The target is a DUF302 domain-containing protein from Burkholderiaceae, possibly represented here by a single domain: MTAQAQNTPHPARTQSLPSRHDFATTVARLKDALASRGLTLFADIDQSAAAEQAGTSLRPTRLFLFGNPKGGTPAMQANPHAAIELPLRAVVWEDDRGATHIDYQDAAGVLSGEYGLQPALVAPLATIRTLLEGVAGNA

The starting binder is a nanobody (VHH) of 115 residues: QVQLQESGGGLVQAGGSLRLSCAVSGISVSIAFMYWYRQAPGKQRELVAIIVDSGETAYADSAKGRFTISRDNTKNTVYLQMDNLKPEDTAVYYCNADLLGKDYWGQGTQVTVSS

Predicted structure:
């Protein structure tokens, strides 16, 4: 593990997985896994390309918004303010040693803990962890 | 082949009770997220209750305090106990299973609550 990746803070809301694959392969595997599970990819935001266009630089960093309305709609029906936390999101990024990571939001924990939603109502949103572990090559 | 078969619907007077059953084959109810939905004529299907793989439950506001979802892993069956029924509970009730993003639906059972 690099010292920078190990010491960089992230909030409890964010989970981070090391990938066994390089950046490009991790991105391709993520898109394939989403399609295989019938999940809609709503956005693929290349933050590195955006930085270049703004006259600065960022190591490879891609933000994905994805989901299934069946999983998120009950949460938004129960508390409309929850809509700001959805759809699900994940970031594939490369550290200063060239290792690739997947960060994703603990949406079920955020919605139950911060929006007062019944844990079982939002528990289906937590299943994304297993999908992302497979993308990373760990499962 | 995954199959979900609902039963237990019927006609009941307001204030009465019914227990719906969903017999499942092809997958285990203990590893899937199991749902009850309902659809009244001319309306969209709406969530009623969830029981997740851990056994925890949740309910739509319209069902809280009156309906109880449960399962029997030995019989591979999910139940919906409906108490204090109201005419607005009249609908076709559907069992649904979600296993790893794949949805499976039953055919539905009619519940009619007379005033």
């Amino acid at each position: 593990m690099t010292a920078q990746a190990q010491n960089t803070p992230h909030p409890a809301r964010t989970q981070s997985l090391p990938s066994r694959h390089d950046f490009a392969t991790t991105v391709a595997r993520l898109k394939d896994a989403l399609a295989s599970r019938g999940l809609t990819l709503f956005a693929d935001i290349d933050q590195s390309a955006a930085a270049e266009q703004a006259g600065t630089s960022l190591r490879p960093t891609r933000l994905f918004l994805f989901g299934n309305p069946k999983g998120g709609t009950p949460a938004m029906q129960a508390n409309p303010h929850a809509a700001i936390e959805l759809p699900l999101r994940a970031v594939v990024w490369e550290d200063d040693r060239g290792a690739t990571h997947i960060d994703y939001q603990d949406a079920a924990g955020v919605l139950s803990g911060e929006y007062g939603l019944q844990p079982a109502l939002v528990a289906p949103l937590a299943t994304i962890r297993t999908l992302l572990e497979g993308v990373a090559g760990n499962a | 082949q995954v199959q979900l078969q609902e039963s237990g619907g019927g006609l009941v007077q307001a204030g009465g009770s019914l227990r719906l059953s969903c017999a499942v084959s092809g997958i285990s109810v203990s590893i899937a997220f199991m749902y009850w939905y309902r659809q009244a004529p001319g309306k969209q299907r709406e969530l009623v209750a969830i029981i997740v793989d851990s056994g925890e439950t949740a309910y739509a506001d319209s069902a809280k305090g009156r309906f109880t979802i449960s399962r029997d892993n030995t019989k591979n069956t999910v139940y919906l106990q409906m108490d204090n029924l109201k005419p607005e509970d009249t609908a076709v009730y559907y069992c649904n299973a979600d296993l790893l993003g794949k949805d499976y639906w039953g055919q539905g059972t009619q519940v009619t609550v007379s005033s």

The site combines a largely helical stretch of the target, from Gln118 to Thr127, with Lys70 in a loop and Pro74 in a helix. Binder Phe33 in CDR1 rests against Ala123, Pro124 and Thr127. In CDR2, Ile50, Val52 and Ala58 together cover target Gln118, Ala120 and Leu121. Framework Leu47 meets target Pro74, while framework Tyr37 and CDR3 residues Asn96 and Asp103 gather around target Lys70.

Residues are numbered sequentially along each chain, rather than by an antibody scheme. All structures, and all gains, losses and ties, are computed rather than measured. Each mutant is compared with its parent sequence, the best design up to that point.

## Mutant 1: positions 59 and 98

Tyr59Asn with Asp98Glu is predicted to leave complex formation essentially unaffected. Binder residue 59 keeps its hydrogen bond to target Gln118, which it makes through the backbone. Asp98 only grazes target Lys70, whereas glutamate, one methylene longer, forms a salt bridge with it. The contacts do not explain why this brings no net gain, and neither replacement is kept.

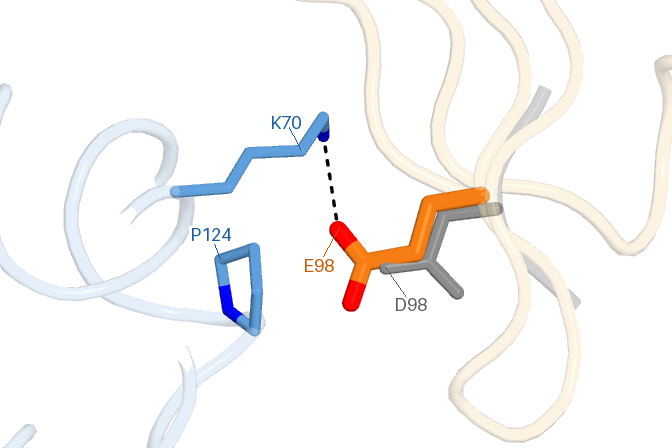
Asp98Glu beside target Lys70 and Pro124, with the old side chain in gray, the new one in orange and target residues in blue. Dashes in these pictures mark polar contacts in a single prediction; the discussion ignores those that don't recur across predictions.

## Mutant 2: positions 33 and 99

After Phe33Val and Leu99Asp, the predicted affinity for the target is lower. The mutant cannot be placed reliably, so its contacts are unknown. Valine is probably too short to span target Ala123, Pro124 and Thr127 as the phenyl ring does. Binder Leu99 has no stable target contact, but a charge there could also disturb CDR3.

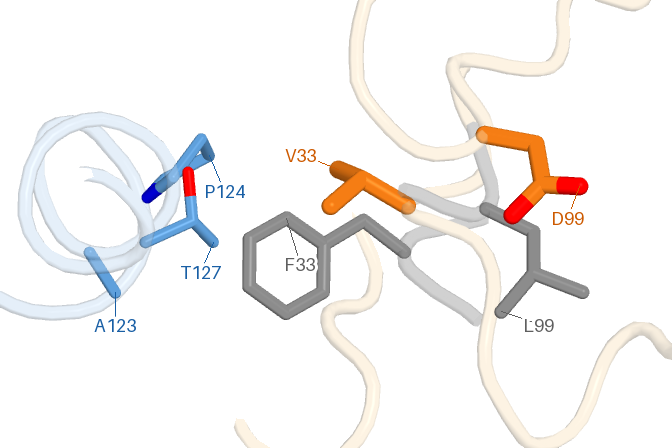
Phe33Val and Leu99Asp, with target Ala123, Pro124 and Thr127.

## Mutant 3: positions 35 and 57

Tyr35Met with Thr57Asp seems to diminish the modelled affinity greatly, and no dependable complex emerges. In the parent sequence, Tyr35 lightly brushes target Lys70 and Pro124, and Thr57 does the same at Gln118 and Ala120. Such slight contacts hardly account for the loss, though removing a rigid ring or adding a charge at the rim may matter.

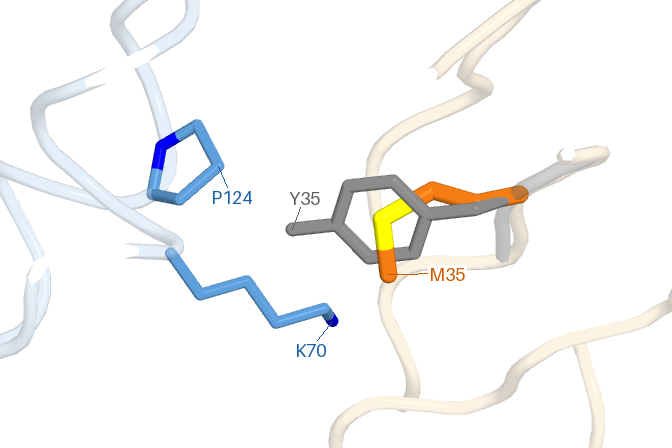
Tyr35Met laid onto the parent's pose, near target Lys70 and Pro124.

## Mutant 4: positions 35 and 59

Introduced into the binder, Tyr35Glu and Tyr59Ser give a predicted affinity that is severely compromised, with no clear binding geometry. Glutamate could in principle pair with target Lys70, and serine could preserve the backbone bond to target Gln118. A second large loss without Tyr35 suggests that this position prefers an aromatic ring, although neither mutant isolates it.

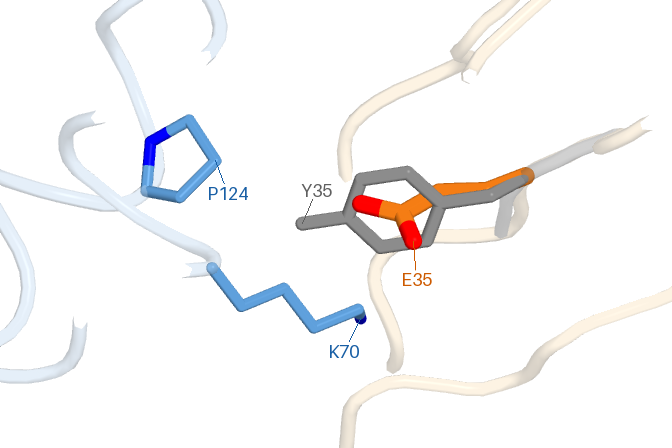
Tyr35Glu superimposed on the parent's pose, with target Lys70 and Pro124.

## Mutant 5: positions 98 and 102

The computed effect of Asp98Glu and Lys102Ile on binding is positive. Glu98 again turns a marginal contact with target Lys70 into a salt bridge, and binder Tyr35 gains a hydrogen bond to the same lysine. Residue 102 has no persistent target contact before or after. Removing its positive charge may ease the approach to Lys70, but the two contributions cannot be separated. Both replacements enter the parent sequence.

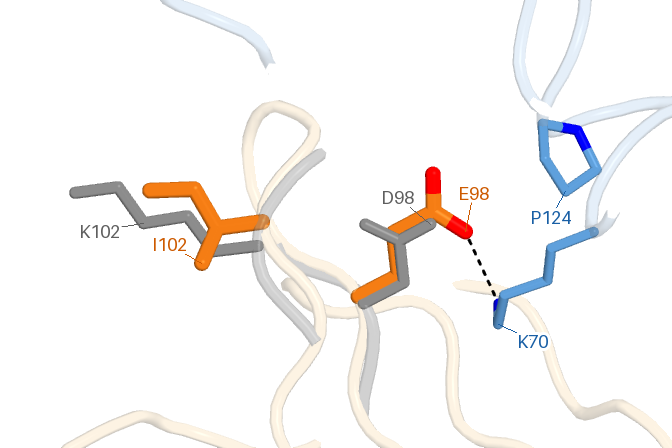
Asp98Glu and Lys102Ile, with target Lys70 and Pro124.

## Mutant 6: positions 50 and 58

The expected effect of Ile50Met and Ala58His is that binding gets much weaker. In the parent sequence, Ile50 now lies against target Pro124, and Ala58 fits against Gln118, Ala120 and Leu121. The mutant's placement is uncertain. An imidazole may crowd a space suited to a methyl group, and flexible methionine may pack less firmly than isoleucine.

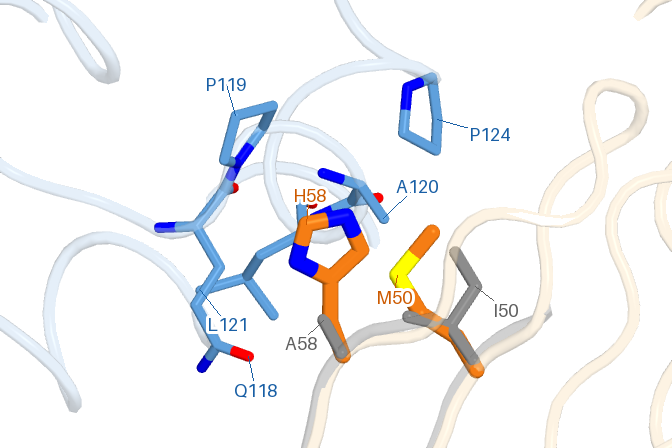
Ala58His and Ile50Met laid onto the parent's pose, facing target Gln118, Ala120, Leu121 and Pro124.

## Mutant 7: positions 99 and 101

Leu99Ile with Gly101Phe is predicted to favor complex formation. Gly101 scarcely reaches target Arg37, whereas Phe101 settles among Leu39, Leu88, Thr127, Ile128 and Leu131. Its binder neighbours also gain contacts, Leu100 with target Thr130 and Ile102 with target Arg37. Residue 99 still makes no regular contact, so burial of the ring in this largely hydrophobic patch is the more plausible cause, though it is not tested alone. Both replacements are carried forward.

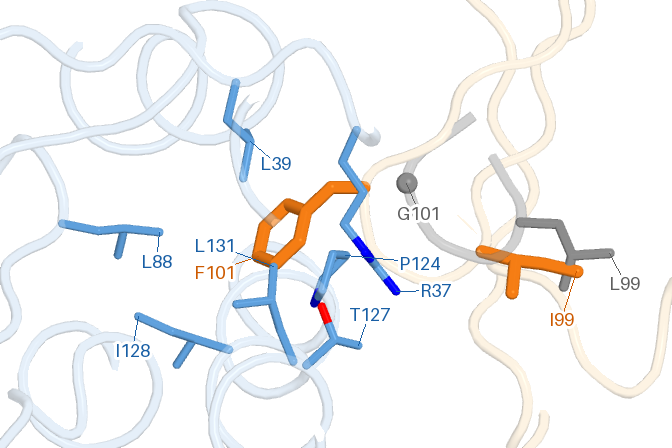
Gly101Phe and Leu99Ile, with target Arg37, Leu39, Leu88, Thr127, Ile128 and Leu131.

## Mutant 8: positions 101 and 103

After Phe101Leu and Asp103Glu, the computed affinity is far lower. Leu101 touches only target Arg37 and Thr127, giving up Leu39, Leu88, Ile128 and Leu131. Glu103 preserves the packing and salt bridge with target Lys70, but binder Tyr35 loses its hydrogen bond there, and Ile50 shifts from target Pro124 to Leu121. Leucine apparently lacks the ring's reach, and the longer acid may unsettle the groups around the lysine.

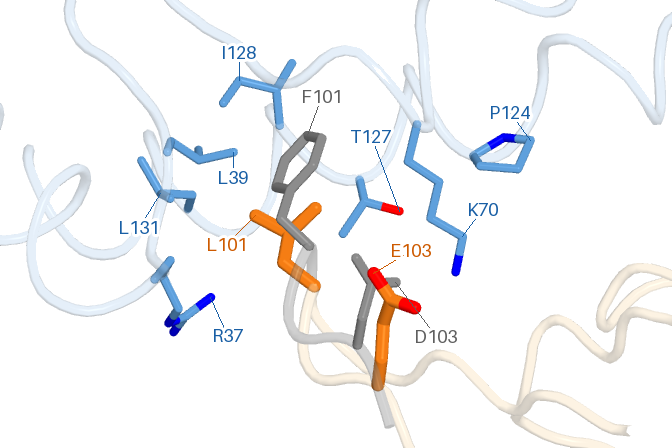
Phe101Leu and Asp103Glu, with target Arg37, Leu39, Lys70, Thr127, Ile128 and Leu131.

## Mutant 9: positions 33 and 101

Phe33Leu with Phe101Tyr seems to diminish the predicted affinity. Leu33 retains target Pro124 but loses Ala123 and Thr127. Tyr101 keeps most of the hydrophobic patch but misses Leu88. Binder Ile102 also leaves target Arg37, and Ile50 trades target Pro124 for Leu121. Reduced coverage of the helix and a hydroxyl in nonpolar surroundings could each contribute.

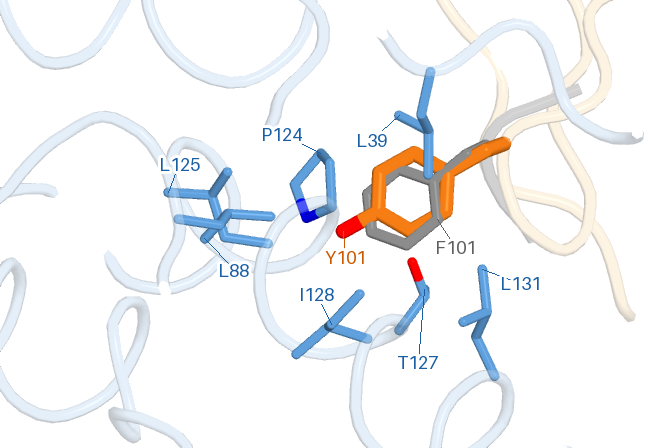
Phe101Tyr among target Leu39, Leu88, Thr127, Ile128 and Leu131.

## Mutant 10: positions 33 and 101

Introduced together, Phe33Leu and Phe101Gly give a modelled affinity that is badly compromised, and the binder finds no well-defined orientation. Both the ring over target Ala123, Pro124 and Thr127 and the ring in the hydrophobic patch are gone. Glycine has no side chain to offer, so lost nonpolar burial is a reasonable explanation.

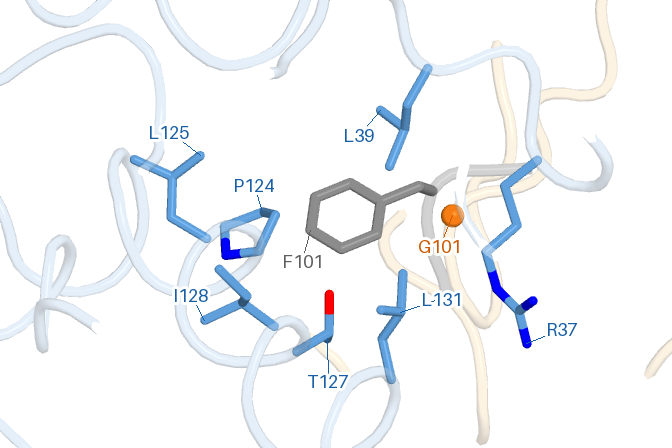
Phe101Gly laid onto the parent's pose, near target Arg37, Leu39, Thr127, Ile128 and Leu131.

## Mutant 11: positions 98 and 101

The predicted effect of Glu98Asp and Phe101Val on binding is strongly negative. The structure is too uncertain to assign contacts, but both side chains are shorter. Aspartate probably gives up the salt bridge to target Lys70, and valine, although hydrophobic, is unlikely to extend to target Leu39 and Leu88.

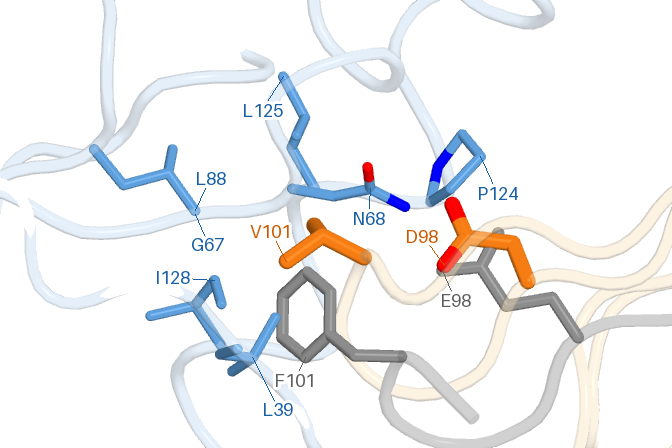
Phe101Val and Glu98Asp, with target Leu39, Asn68, Leu88, Pro124 and Ile128.

## Mutant 12: positions 59 and 103

With Tyr59Glu and Asp103Arg, binding is expected to get much weaker, and no trustworthy arrangement is found. Arginine puts a positive charge where Asp103 pairs with target Lys70, presumably turning attraction into repulsion. The backbone bond to target Gln118 does not require tyrosine at binder position 59, but a cost from glutamate cannot be excluded.

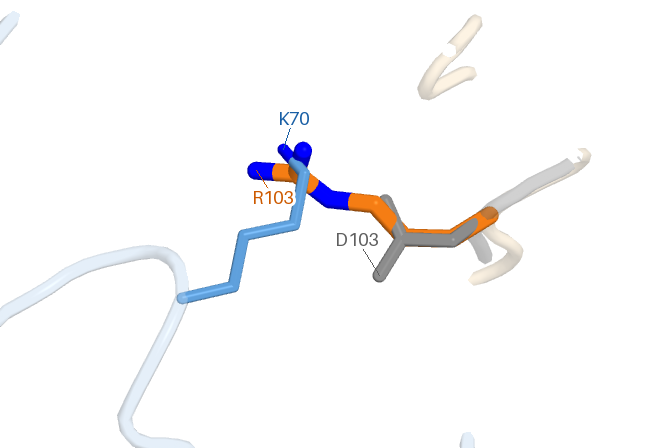
Asp103Arg superimposed on the parent's pose, beside target Lys70.

## Mutant 13: positions 35 and 52

Tyr35Trp with Val52Ala is computed to favor complex formation. Trp35 gives up the tyrosine's hydrogen bond to target Lys70, but still lies against that residue and now also meets Pro74 and Pro124. Ala52 retains only a trace of the valine's contact with target Ala120. Proline rings pack well on aromatic faces, so the broad indole may outweigh both losses. Both replacements join the parent sequence.

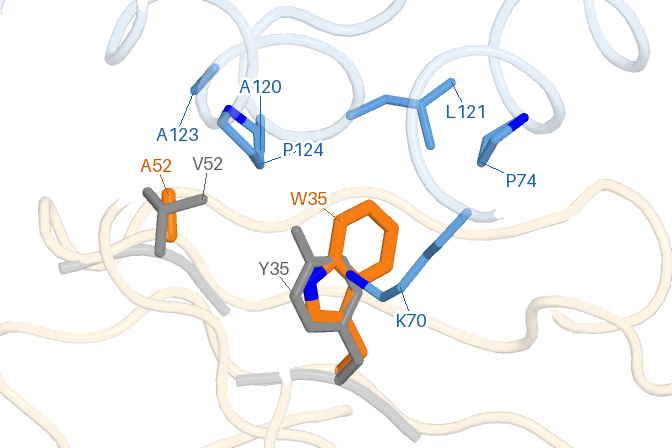
Tyr35Trp and Val52Ala, with target Lys70, Pro74, Ala120 and Pro124.

## Mutant 14: positions 58 and 101

After Ala58Thr and Phe101Gly, the predicted affinity is much lower and the binding mode is unresolved. Glycine presumably vacates the target's hydrophobic patch. The starting binder forms a modelled interface with Gly101, however, so branched threonine may add to the damage by crowding target Gln118, Ala120 and Leu121.

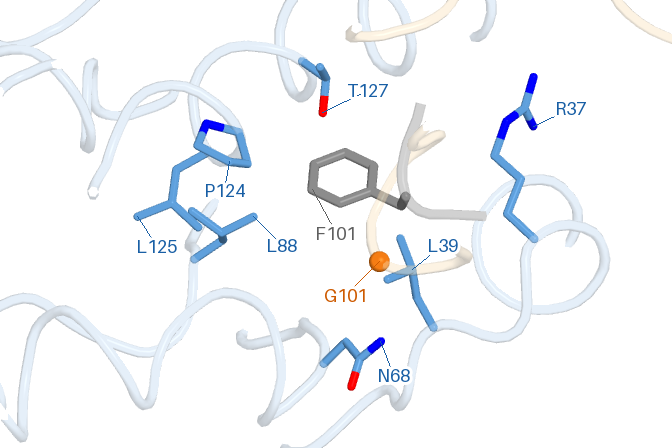
Phe101Gly, with target Arg37, Leu39, Leu88 and Thr127.

## Mutant 15: positions 33 and 101

Phe33Leu with Phe101Ser seems to diminish the computed affinity sharply, leaving no credible model of the complex. Small, polar serine is a poor substitute for a ring among the target's leucines and Ile128, and Leu33 probably again covers less of the target helix. The same Phe33Leu costs less alongside Tyr101, which supports an aromatic preference at binder position 101.

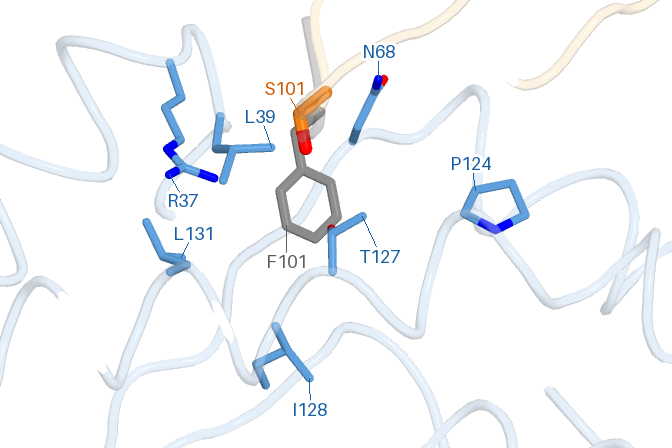
Phe101Ser, with target Arg37, Leu39, Thr127, Ile128 and Leu131.

## The resulting interface

The best design is mutant 13, which carries Tyr35Trp, Val52Ala, Asp98Glu, Leu99Ile, Gly101Phe and Lys102Ile. It is predicted to be far better than the starting binder, and its interface is modelled with confidence.

Its sequence is: QVQLQESGGGLVQAGGSLRLSCAVSGISVSIAFMWWYRQAPGKQRELVAIIADSGETAYADSAKGRFTISRDNTKNTVYLQMDNLKPEDTAVYYCNAEILFIDYWGQGTQVTVSS

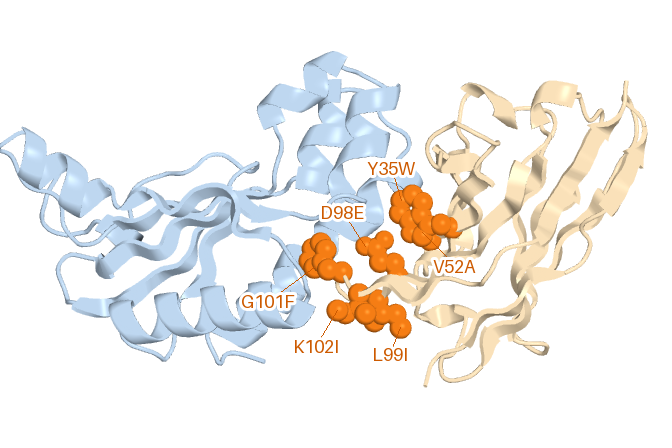
The whole final complex, with the target in pale blue, the binder in pale orange and side chains that differ from the start as orange spheres.

The predictions favor three aromatic anchors on the binder: Phe101 in the patch around target Leu39, Leu88, Ile128 and Leu131; Phe33 across target Ala123, Pro124 and Thr127; and Trp35 against target Lys70, Pro74 and Pro124. They also favor acidic partners for Lys70, with glutamate supplying the reach at binder position 98 and aspartate serving at 103. In CDR2, Ile50 and a small Ala58 fit the target helix, while the backbone of residue 59 bonds to target Gln118. Nonpolar Leu100 and Ile102 extend the CDR3 contact to target Arg37.

The changes to avoid, inferred from paired replacements, are smaller or more polar side chains at binder position 101, loss of the ring at 33 or 35, added bulk at 58, and a positive charge facing target Lys70.